The target is a VapC family toxin from a *Hymenobacter* type II toxin-antitoxin system.

Target sequence: MRHFFVDTNVLIDYLSGREPFASDAAVLFDLAFTGRVTLYAASISFSNCHYIISRQYRTLNARALLADILPWLAVTDVSADVIAQGLTSGFTDFEDALQYYSARSNPLVEAIVTRNGKDFTLANIPVMEPALAIMLA

Starting nanobody, numbered sequentially along the chain: QVQLQESGGGLVQAGGSLRLSCAASGTIFKHLAMGWYRQAPGKQREWVAGILSTGETEYADFVKGRFTISRDNAKNTVFLQMNSLKPEDTAVYYCNRGFRGEPKSGIPWGKGTQVTVSS

Here is the predicted structure of the unmutated complex.
Amino acid sequence: MRHFFVDTNVLIDYLSGREPFASDAAVLFDLAFTGRVTLYAASISFSNCHYIISRQYRTLNARALLADILPWLAVTDVSADVIAQGLTSGFTDFEDALQYYSARSNPLVEAIVTRNGKDFTLANIPVMEPALAIMLA
Amino acid sequence: QVQLQESGGGLVQAGGSLRLSCAASGTIFKHLAMGWYRQAPGKQREWVAGILSTGETEYADFVKGRFTISRDNAKNTVFLQMNSLKPEDTAVYYCNRGFRGEPKSGIPWGKGTQVTVSS
């Protein structure tokens, strides 16, 4: 059983259907549906997906889409400890820091899946694009 | 809201065939893993077949070789071709998100479509 954390952008790709990225995101979710992986996402990613989808994909119902995927995700909390670690970190983007430290708070998470590995250069677990995560599952 | 609508049921003699359809709206259909489920009177809803976004399929043992699940992404539709029907296949048939076993989904169930197989 593989344990992969997906960042906010991978979730948006899946929910919005935006190509060329949505196809690989869909395969990651297929792997979750078949029980070959456990997918993790930060609680804050739900708020950010809602905001982006509601603004940029107005024909989609953001709440319905998020409700549909929630049962297939293990949600990582953004606790006070996660916030404290993010505030003192070297991450350029504070939201990326919150995602990272929430992922690390779950010892089962073995890798971060993102289209932009440079956002997680400070990570001390593997960071990989969706295509590589699919191959390793 | 994502909405599902099943159709194609009816009354058929044992050994006959039916083709069920499931139309989906309010979502990016081609990315969904979809399943067919059925519920006979007084029984729990049970998984029948599933299809991944990639087209990979699986079937419950009690329908293997007789039923074929397929999808037409251009029409946002999933199908269940049912051949060699038996009276035991009599049930209301539903589609929903899922691939194998009990569905996990935030999508409301549709009304289903009645399949009745006479002996």
């Amino acid at each position: 059983m593989r344990h992969f954390f997906v960042d906010t952008n991978v979730l948006i790709d899946y929910l919005s259907g935006r190509e060329p990225f949505a196809s690989d995101a869909a395969v990651l979710f297929d792997l979750a549906f078949t029980g070959r992986v456990t997918l993790y996402a930060a609680s804050i990613s739900f708020s950010n997906c809602h905001y982006i989808i509601s603004r940029q994909y107005r024909t989609l119902n953001a709440r319905a889409l998020l409700a549909d995927i929630l049962p297939w995700l293990a949600v990582t909390d953004v606790s006070a400890d996660v916030i404290a670690q993010g505030l003192t970190s070297g991450f350029t983007d504070f939201e990326d820091a919150l995602q990272y430290y929430s992922a690390r708070s779950n010892p089962l998470v073995e890798a971060i899946v993102t289209r932009n590995g440079k956002d997680f250069t400070l990570a001390n677990i593997p960071v990989m694009e969706p295509a590589l995560a699919i191959m390793l599952a | 809201q994502v909405q599902l609508q099943e159709s194609g049921g009816g009354l058929v003699q044992a050994g006959g065939s039916l083709r069920l359809s499931c139309a989906a709206s309010g979502t990016i259909f081609k990315h969904l893993a979809m399943g067919w489920y059925r519920q006979a009177p007084g029984k729990q809803r049970e998984w029948v077949a599933g299809i991944l976004s990639t087209g990979e399929t699986e079937y419950a043992d009690f329908v293997k070789g007789r039923f074929t699940i397929s999808r037409d992404n251009a029409k946002n539709t999933v199908f269940l071709q049912m051949n060699s029907l038996k009276p035991e296949d009599t049930a209301v048939y539903y589609c929903n998100r899922g691939f194998r076993g009990e569905p996990k989904s935030g999508i409301p169930w549709g009304k289903g479509t009645q399949v009745t197989v006479s002996s």

Every structure and every effect on binding described here is a computational judgement of a modelled interface, not a measurement.

The first step combines F99T and K104E in CDR3 and gives a far poorer predicted binder than the starting design, which remains the incumbent. Originally, Phe99 rests against the target's Thr34, while Lys104 lies against the target's Trp72 and hydrogen-bonds to it through the backbone. The variant cannot be placed reliably, and the loss of the aromatic ring cannot be separated from the charge reversal.

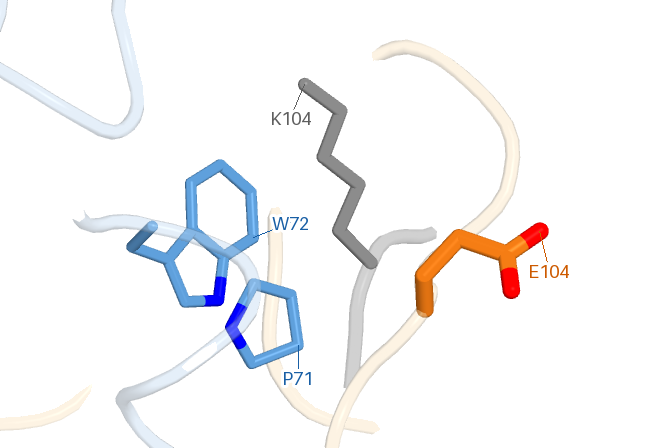
K104E on the earlier pose near target Pro71 and Trp72, with the old side chain gray, the new one orange and target residues blue. Only one of the repeated predictions is pictured each time, with dashes for its possible hydrogen bonds; the discussion ignores those that don't recur across predictions.

S53N, in CDR2, also makes a far poorer predicted binder. Ser53 hydrogen-bonds to the target's Asp30 through both backbone and hydroxyl. No dependable pose emerges with asparagine, whose longer side chain may not fit this close pairing.

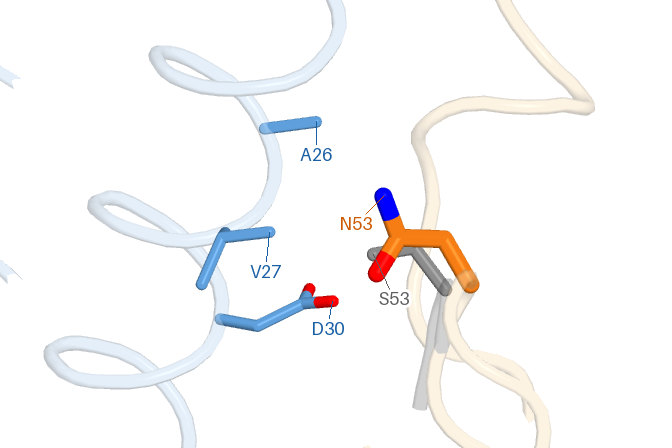
S53N beside target Ala26, Val27 and Asp30.

With L32F in CDR1, the nanobody is a poorer predicted binder. Leu32 only grazes the target's Tyr14 and Asp68, and the variant's placement is uncertain, so direct contacts explain little.

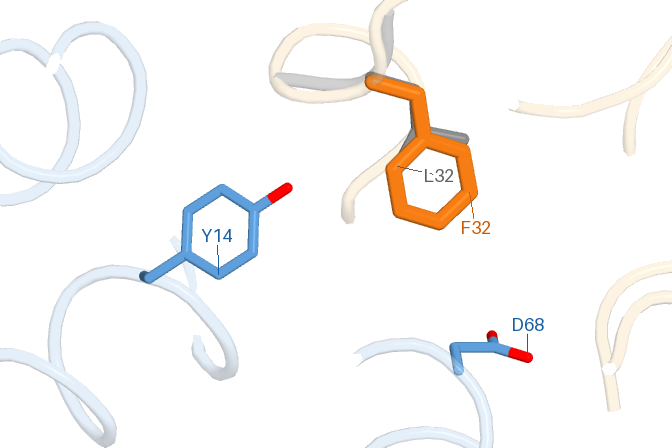
L32F with target Tyr14 and Asp68.

K104I, made alone, yields a far poorer predicted binder. Lysine's contacts with the target's Trp72 have no clear counterpart, as the complex is no longer modelled with confidence. A branched, uncharged residue may be ill suited to this part of CDR3.

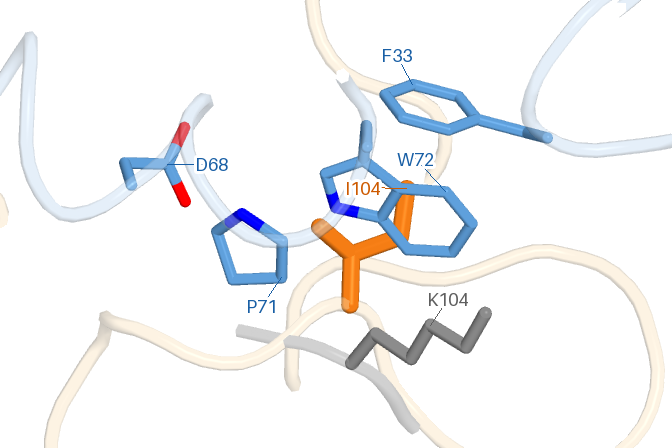
K104I on the earlier pose, among target Phe33, Asp68, Pro71 and Trp72.

Shortening the side chain with L32V produces a poorer predicted binder. Leucine's faint contacts with the target's Tyr14 and Asp68 give way to an uncertain pose. Since both larger and smaller hydrophobic residues do worse, leucine's shape may help to support CDR1.

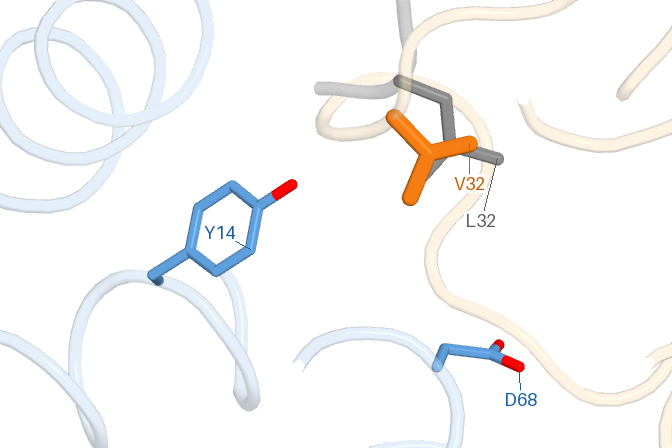
L32V near target Tyr14 and Asp68.

The CDR3 substitution S105R gives a far poorer predicted binder. Ser105 scarcely reaches the target's Asp68 and Pro71. Arginine could in principle pair with the aspartate, but no trustworthy pose results; a nearby opposite charge does not guarantee a useful salt bridge.

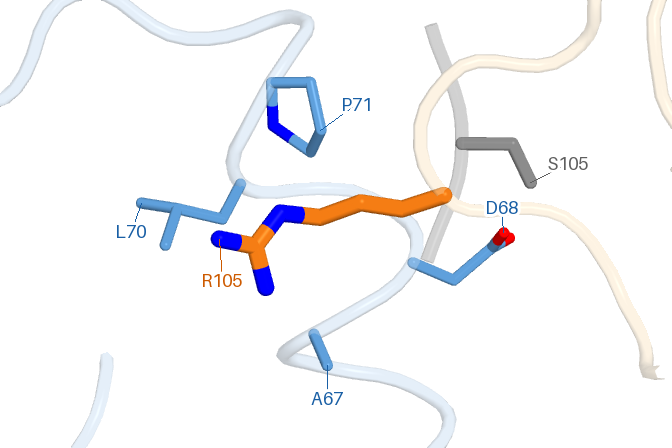
S105R alongside target Ala67, Asp68, Leu70 and Pro71.

A far poorer predicted binder also follows from R97T. At the base of CDR3, Arg97 forms a salt bridge with the target's Asp68, hydrogen-bonds to its Tyr14 and leans on its Phe33. Threonine has neither the reach nor the charge for this role, which plausibly explains why the variant finds no convincing placement.

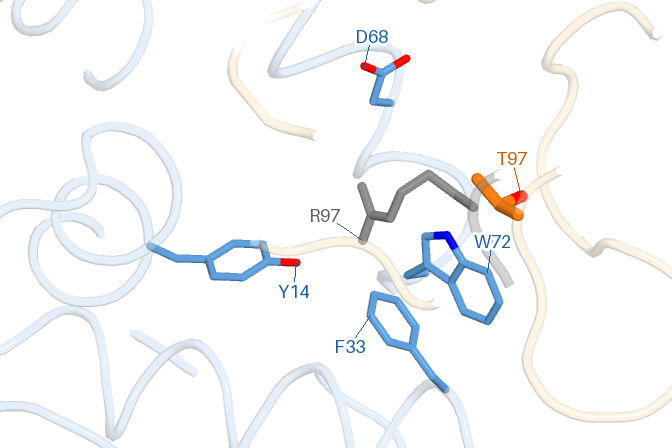
R97T with target Tyr14, Phe33, Asp68 and Trp72.

Together, H31Y in CDR1 and G106P in CDR3 make a better predicted binder, and both enter the incumbent. Tyr31 keeps histidine's backbone hydrogen bond to the target's Tyr14 and its contacts with Gly17, Ala22 and Ala26. The larger ring also meets the target's Tyr14 and Ser23, and the residue gains a hydrogen bond to Glu19. Pro106 sits against the target's Ala67 and Asp68, which glycine hardly reached, and may stiffen the loop.

Elsewhere, the binder's Glu56 gains a salt bridge with the target's Arg36, while its Arg100 and Lys104 lose their hydrogen bonds to the target and its Ile107 loses contact with Asp68. Neither substitution can be credited alone.

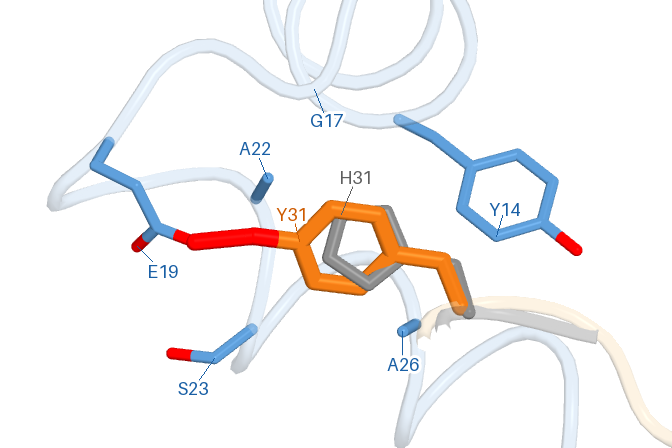
H31Y among target Tyr14, Gly17, Glu19, Ala22, Ser23 and Ala26.

Against this new incumbent, P106Y is a poorer predicted binder. Tyrosine keeps the contact with the target's Ala67 but trades Asp68 for Leu70 and Pro71. The binder's Arg97 and Lys104 gain hydrogen bonds, while its Tyr31 leaves the target's Ser23. The added bonds do not compensate, perhaps because proline's restraint on the backbone matters more.

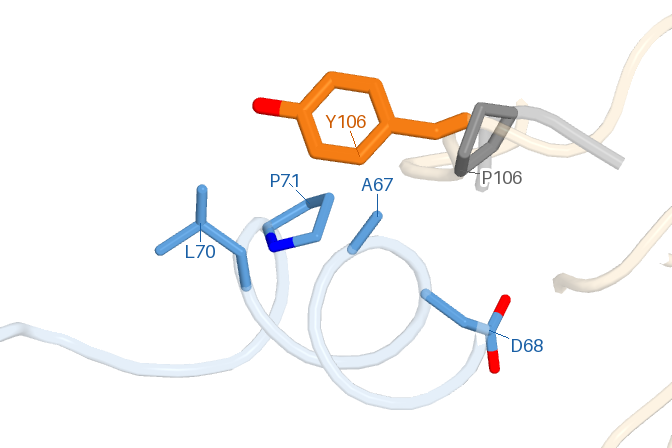
P106Y beside target Ala67, Asp68, Leu70 and Pro71.

T27L, in CDR1, gives a better predicted binder and is carried forward. Threonine and leucine alike merely brush the target's Leu65. A more hydrophobic neighbour may suit that residue, but the contacts do not account for the gain.

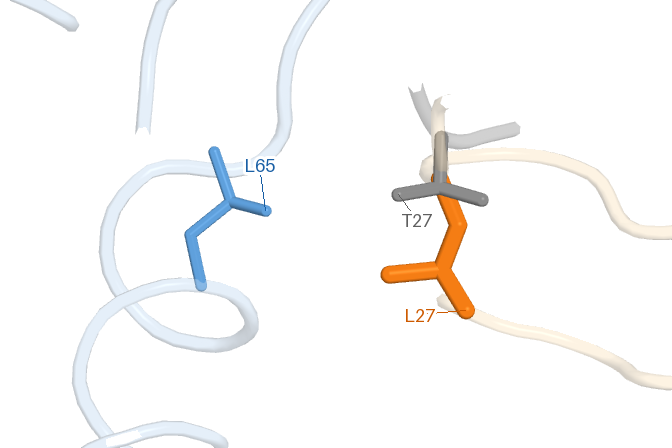
T27L next to target Leu65.

Introducing R97P leaves a far poorer predicted binder. Proline holds no lasting contact with the target, forfeiting arginine's salt bridge to Asp68, hydrogen bond to Tyr14 and packing against Phe33. The binder's Leu52 now reaches Phe33, but its Ser105 loses packing against Asp68. As with threonine, the likely cause is removal of the long, charged side chain.

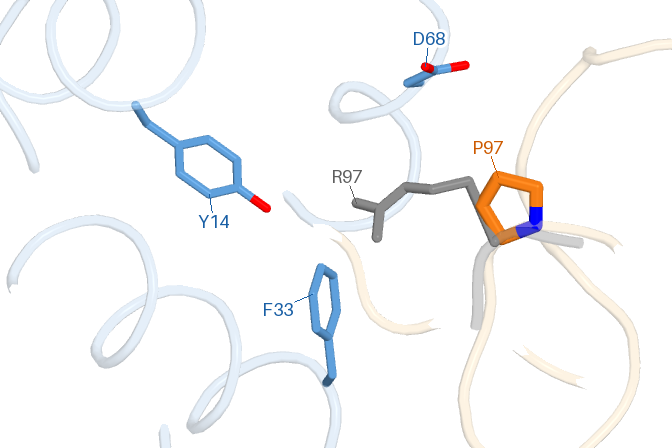
R97P with target Tyr14, Phe33 and Asp68.

F99I leaves predicted binding essentially unchanged, and the incumbent keeps phenylalanine. Where the ring rests on the target's Thr34, isoleucine only skims Phe33 and Thr34, suggesting that this packing contributes little.

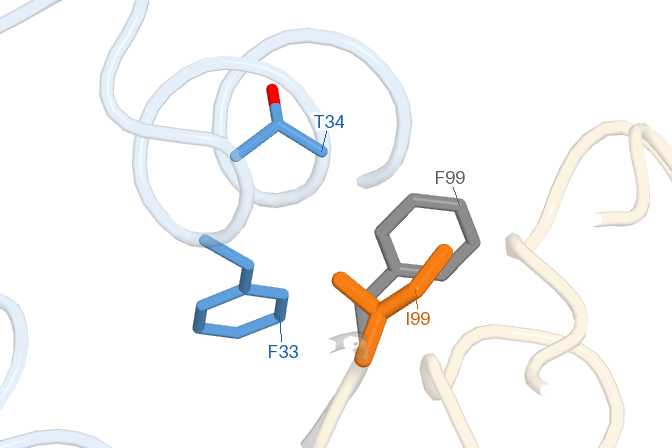
F99I near target Phe33 and Thr34.

The step to L32T results in a far poorer predicted binder. Only a marginal contact with the target's Tyr14 disappears, too little to explain the drop. Threonine is both smaller and more polar than leucine, and its showing, like those of phenylalanine and valine, fits a structural role for Leu32.

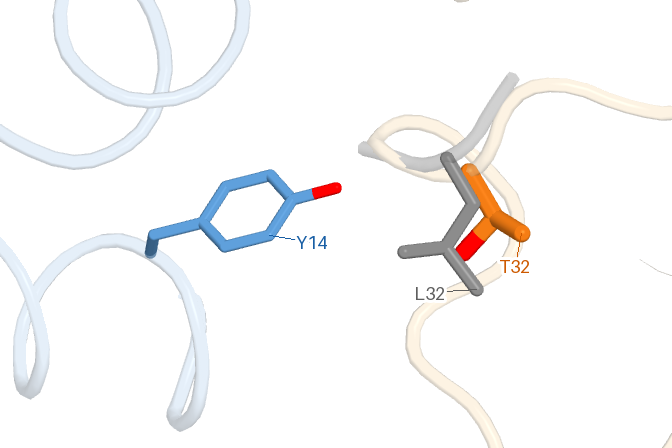
L32T beside target Tyr14.

I107Y, in CDR3, makes a poorer predicted binder. Tyrosine retains isoleucine's packing against the target's Asp68 and adds a hydrogen bond to it. However, the binder's Ser105 gives up its own hydrogen bond and packing there and moves against the target's Pro71, which Lys104 no longer touches. The new bond seems to come at its neighbours' expense.

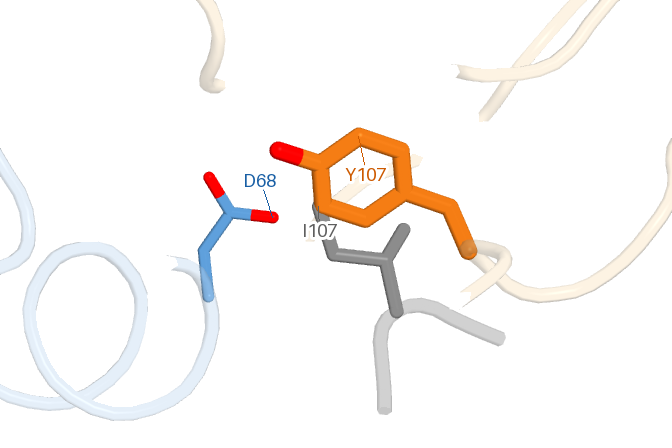
I107Y with target Asp68.

Pairing F99L with K104R produces a poorer predicted binder. Leu99 lies against the target's Phe33 instead of Thr34. Arg104 preserves lysine's contacts with the target's Pro71 and Trp72 and adds a hydrogen bond to the Pro71 backbone. These contacts offer no clear reason for the decline, and neither substitution is isolated.

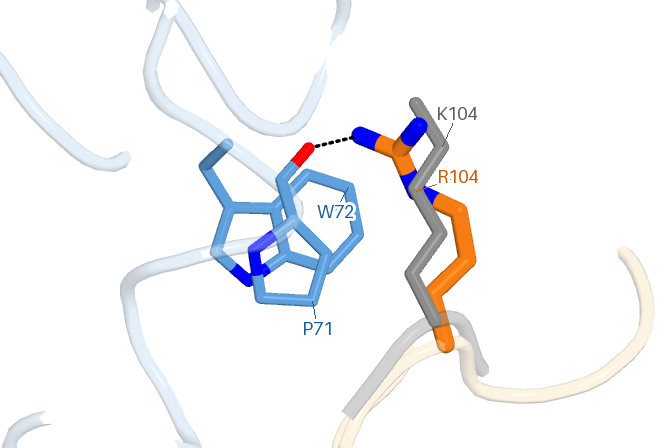
K104R near target Pro71 and Trp72.

With S105Y, the design is a far better predicted binder and becomes the incumbent. Serine hydrogen-bonds to and rests on the target's Asp68, whereas tyrosine lies against Leu70 and Pro71, a nonpolar surface well suited to an aromatic ring.

The pose also shifts. The binder's framework residue Val2 meets the target's Asp68, Phe99 reaches the target's Phe33, and Gly101 forms a backbone-to-backbone hydrogen bond with that same residue. Meanwhile, Lys104 and Pro106 lose their packing against the target's Trp72 and Ala67, respectively. The benefit probably reflects this reseating as well as the ring's own contacts.

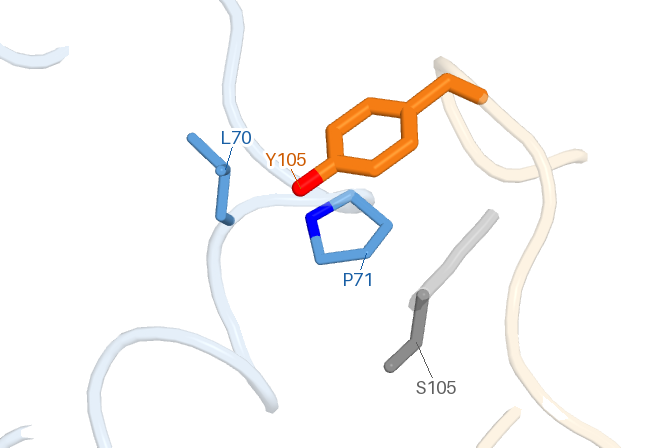
S105Y by target Leu70 and Pro71, with the old binder laid onto the new pose.

K104F turns the incumbent into a far poorer predicted binder. Lys104 lies against the target's Pro71, their backbones joined by a hydrogen bond, whereas the variant has no reliable placement. Like isoleucine, phenylalanine may disturb a loop position that prefers a flexible, charged side chain.

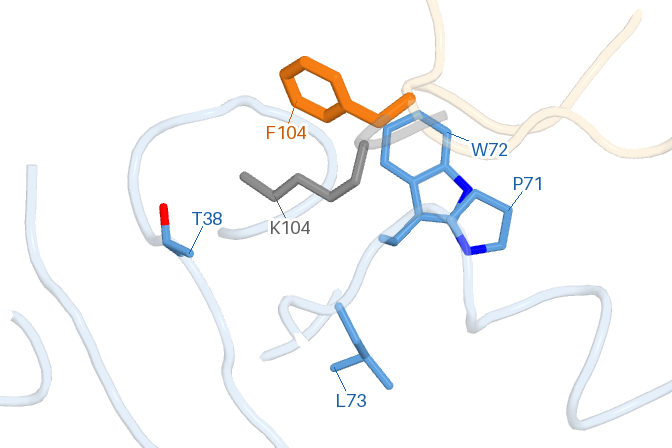
K104F on the earlier pose, with target Thr38, Pro71, Trp72 and Leu73.

Removing the side chain through Y105G gives a poorer predicted binder. Tyrosine's packing against the target's Leu70 and Pro71 dwindles to slight contact with Asp68 and Pro71, and the pose moves. The binder's Thr54 and Lys104 pick up the target's Val27 and Phe33, respectively, but Val2 leaves Asp68, and Tyr31 loses its backbone hydrogen bond and packing with the target's Tyr14. The ring thus appears to help position even CDR1.

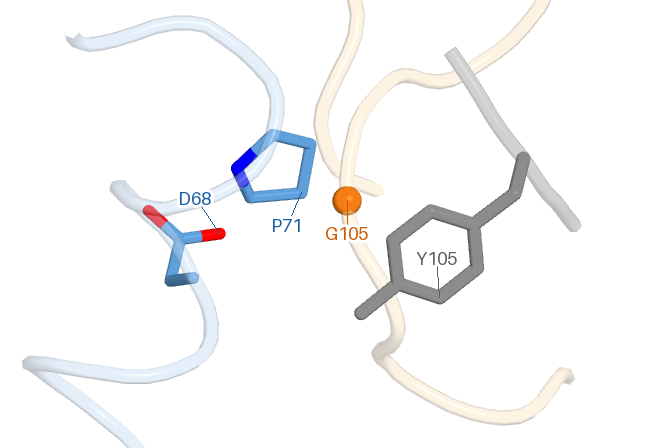
Y105G by target Asp68 and Pro71, with the old binder laid onto the new pose.

The best design overall carries T27L, H31Y, S105Y and G106P. It is a far better predicted binder than the starting nanobody, and its interface is modelled with confidence.

Final sequence: QVQLQESGGGLVQAGGSLRLSCAASGLIFKYLAMGWYRQAPGKQREWVAGILSTGETEYADFVKGRFTISRDNAKNTVFLQMNSLKPEDTAVYYCNRGFRGEPKYPIPWGKGTQVTVSS

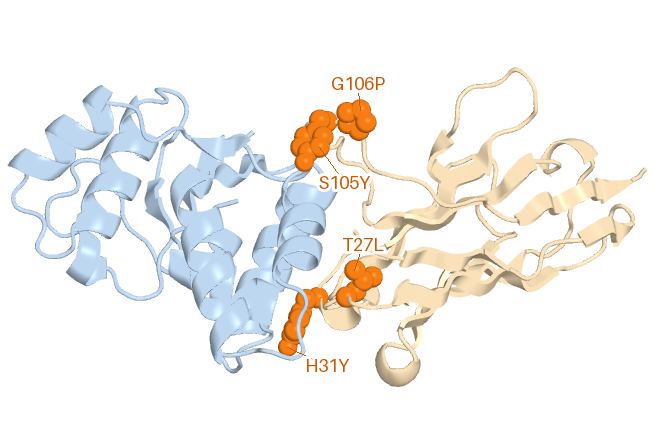
The whole final complex, with the target pale blue, the binder pale orange and side chains that differ from the start as orange spheres.

Against this target, the predictions favor a binder that combines specific polar anchors with aromatic packing. The anchors are a long, positive Arg97 facing the target's Asp68 and a small, hydroxyl-bearing Ser53 facing its Asp30. The clearest packing gain comes from Tyr105 on the target's Leu70 and Pro71. Tyr31, which spans the target's surface from Tyr14 to Ala26, is favored jointly with a rigid Pro106. The predictions also prefer leucine at binder positions 27 and 32 despite scant contact, and lysine at 104 and isoleucine at 107 beside the target's Pro71. Position 99 tolerates isoleucine, at least before the pose shifts.

The changes to avoid are stripping the reach and charge from Arg97, enlarging Ser53 to asparagine, reshaping Leu32, making position 104 hydrophobic, and placing arginine or glycine at 105. Tyrosine at 106 or 107 is also disfavored despite adding hydrogen bonds, so a new contact is best judged by what happens to the rest of the loop.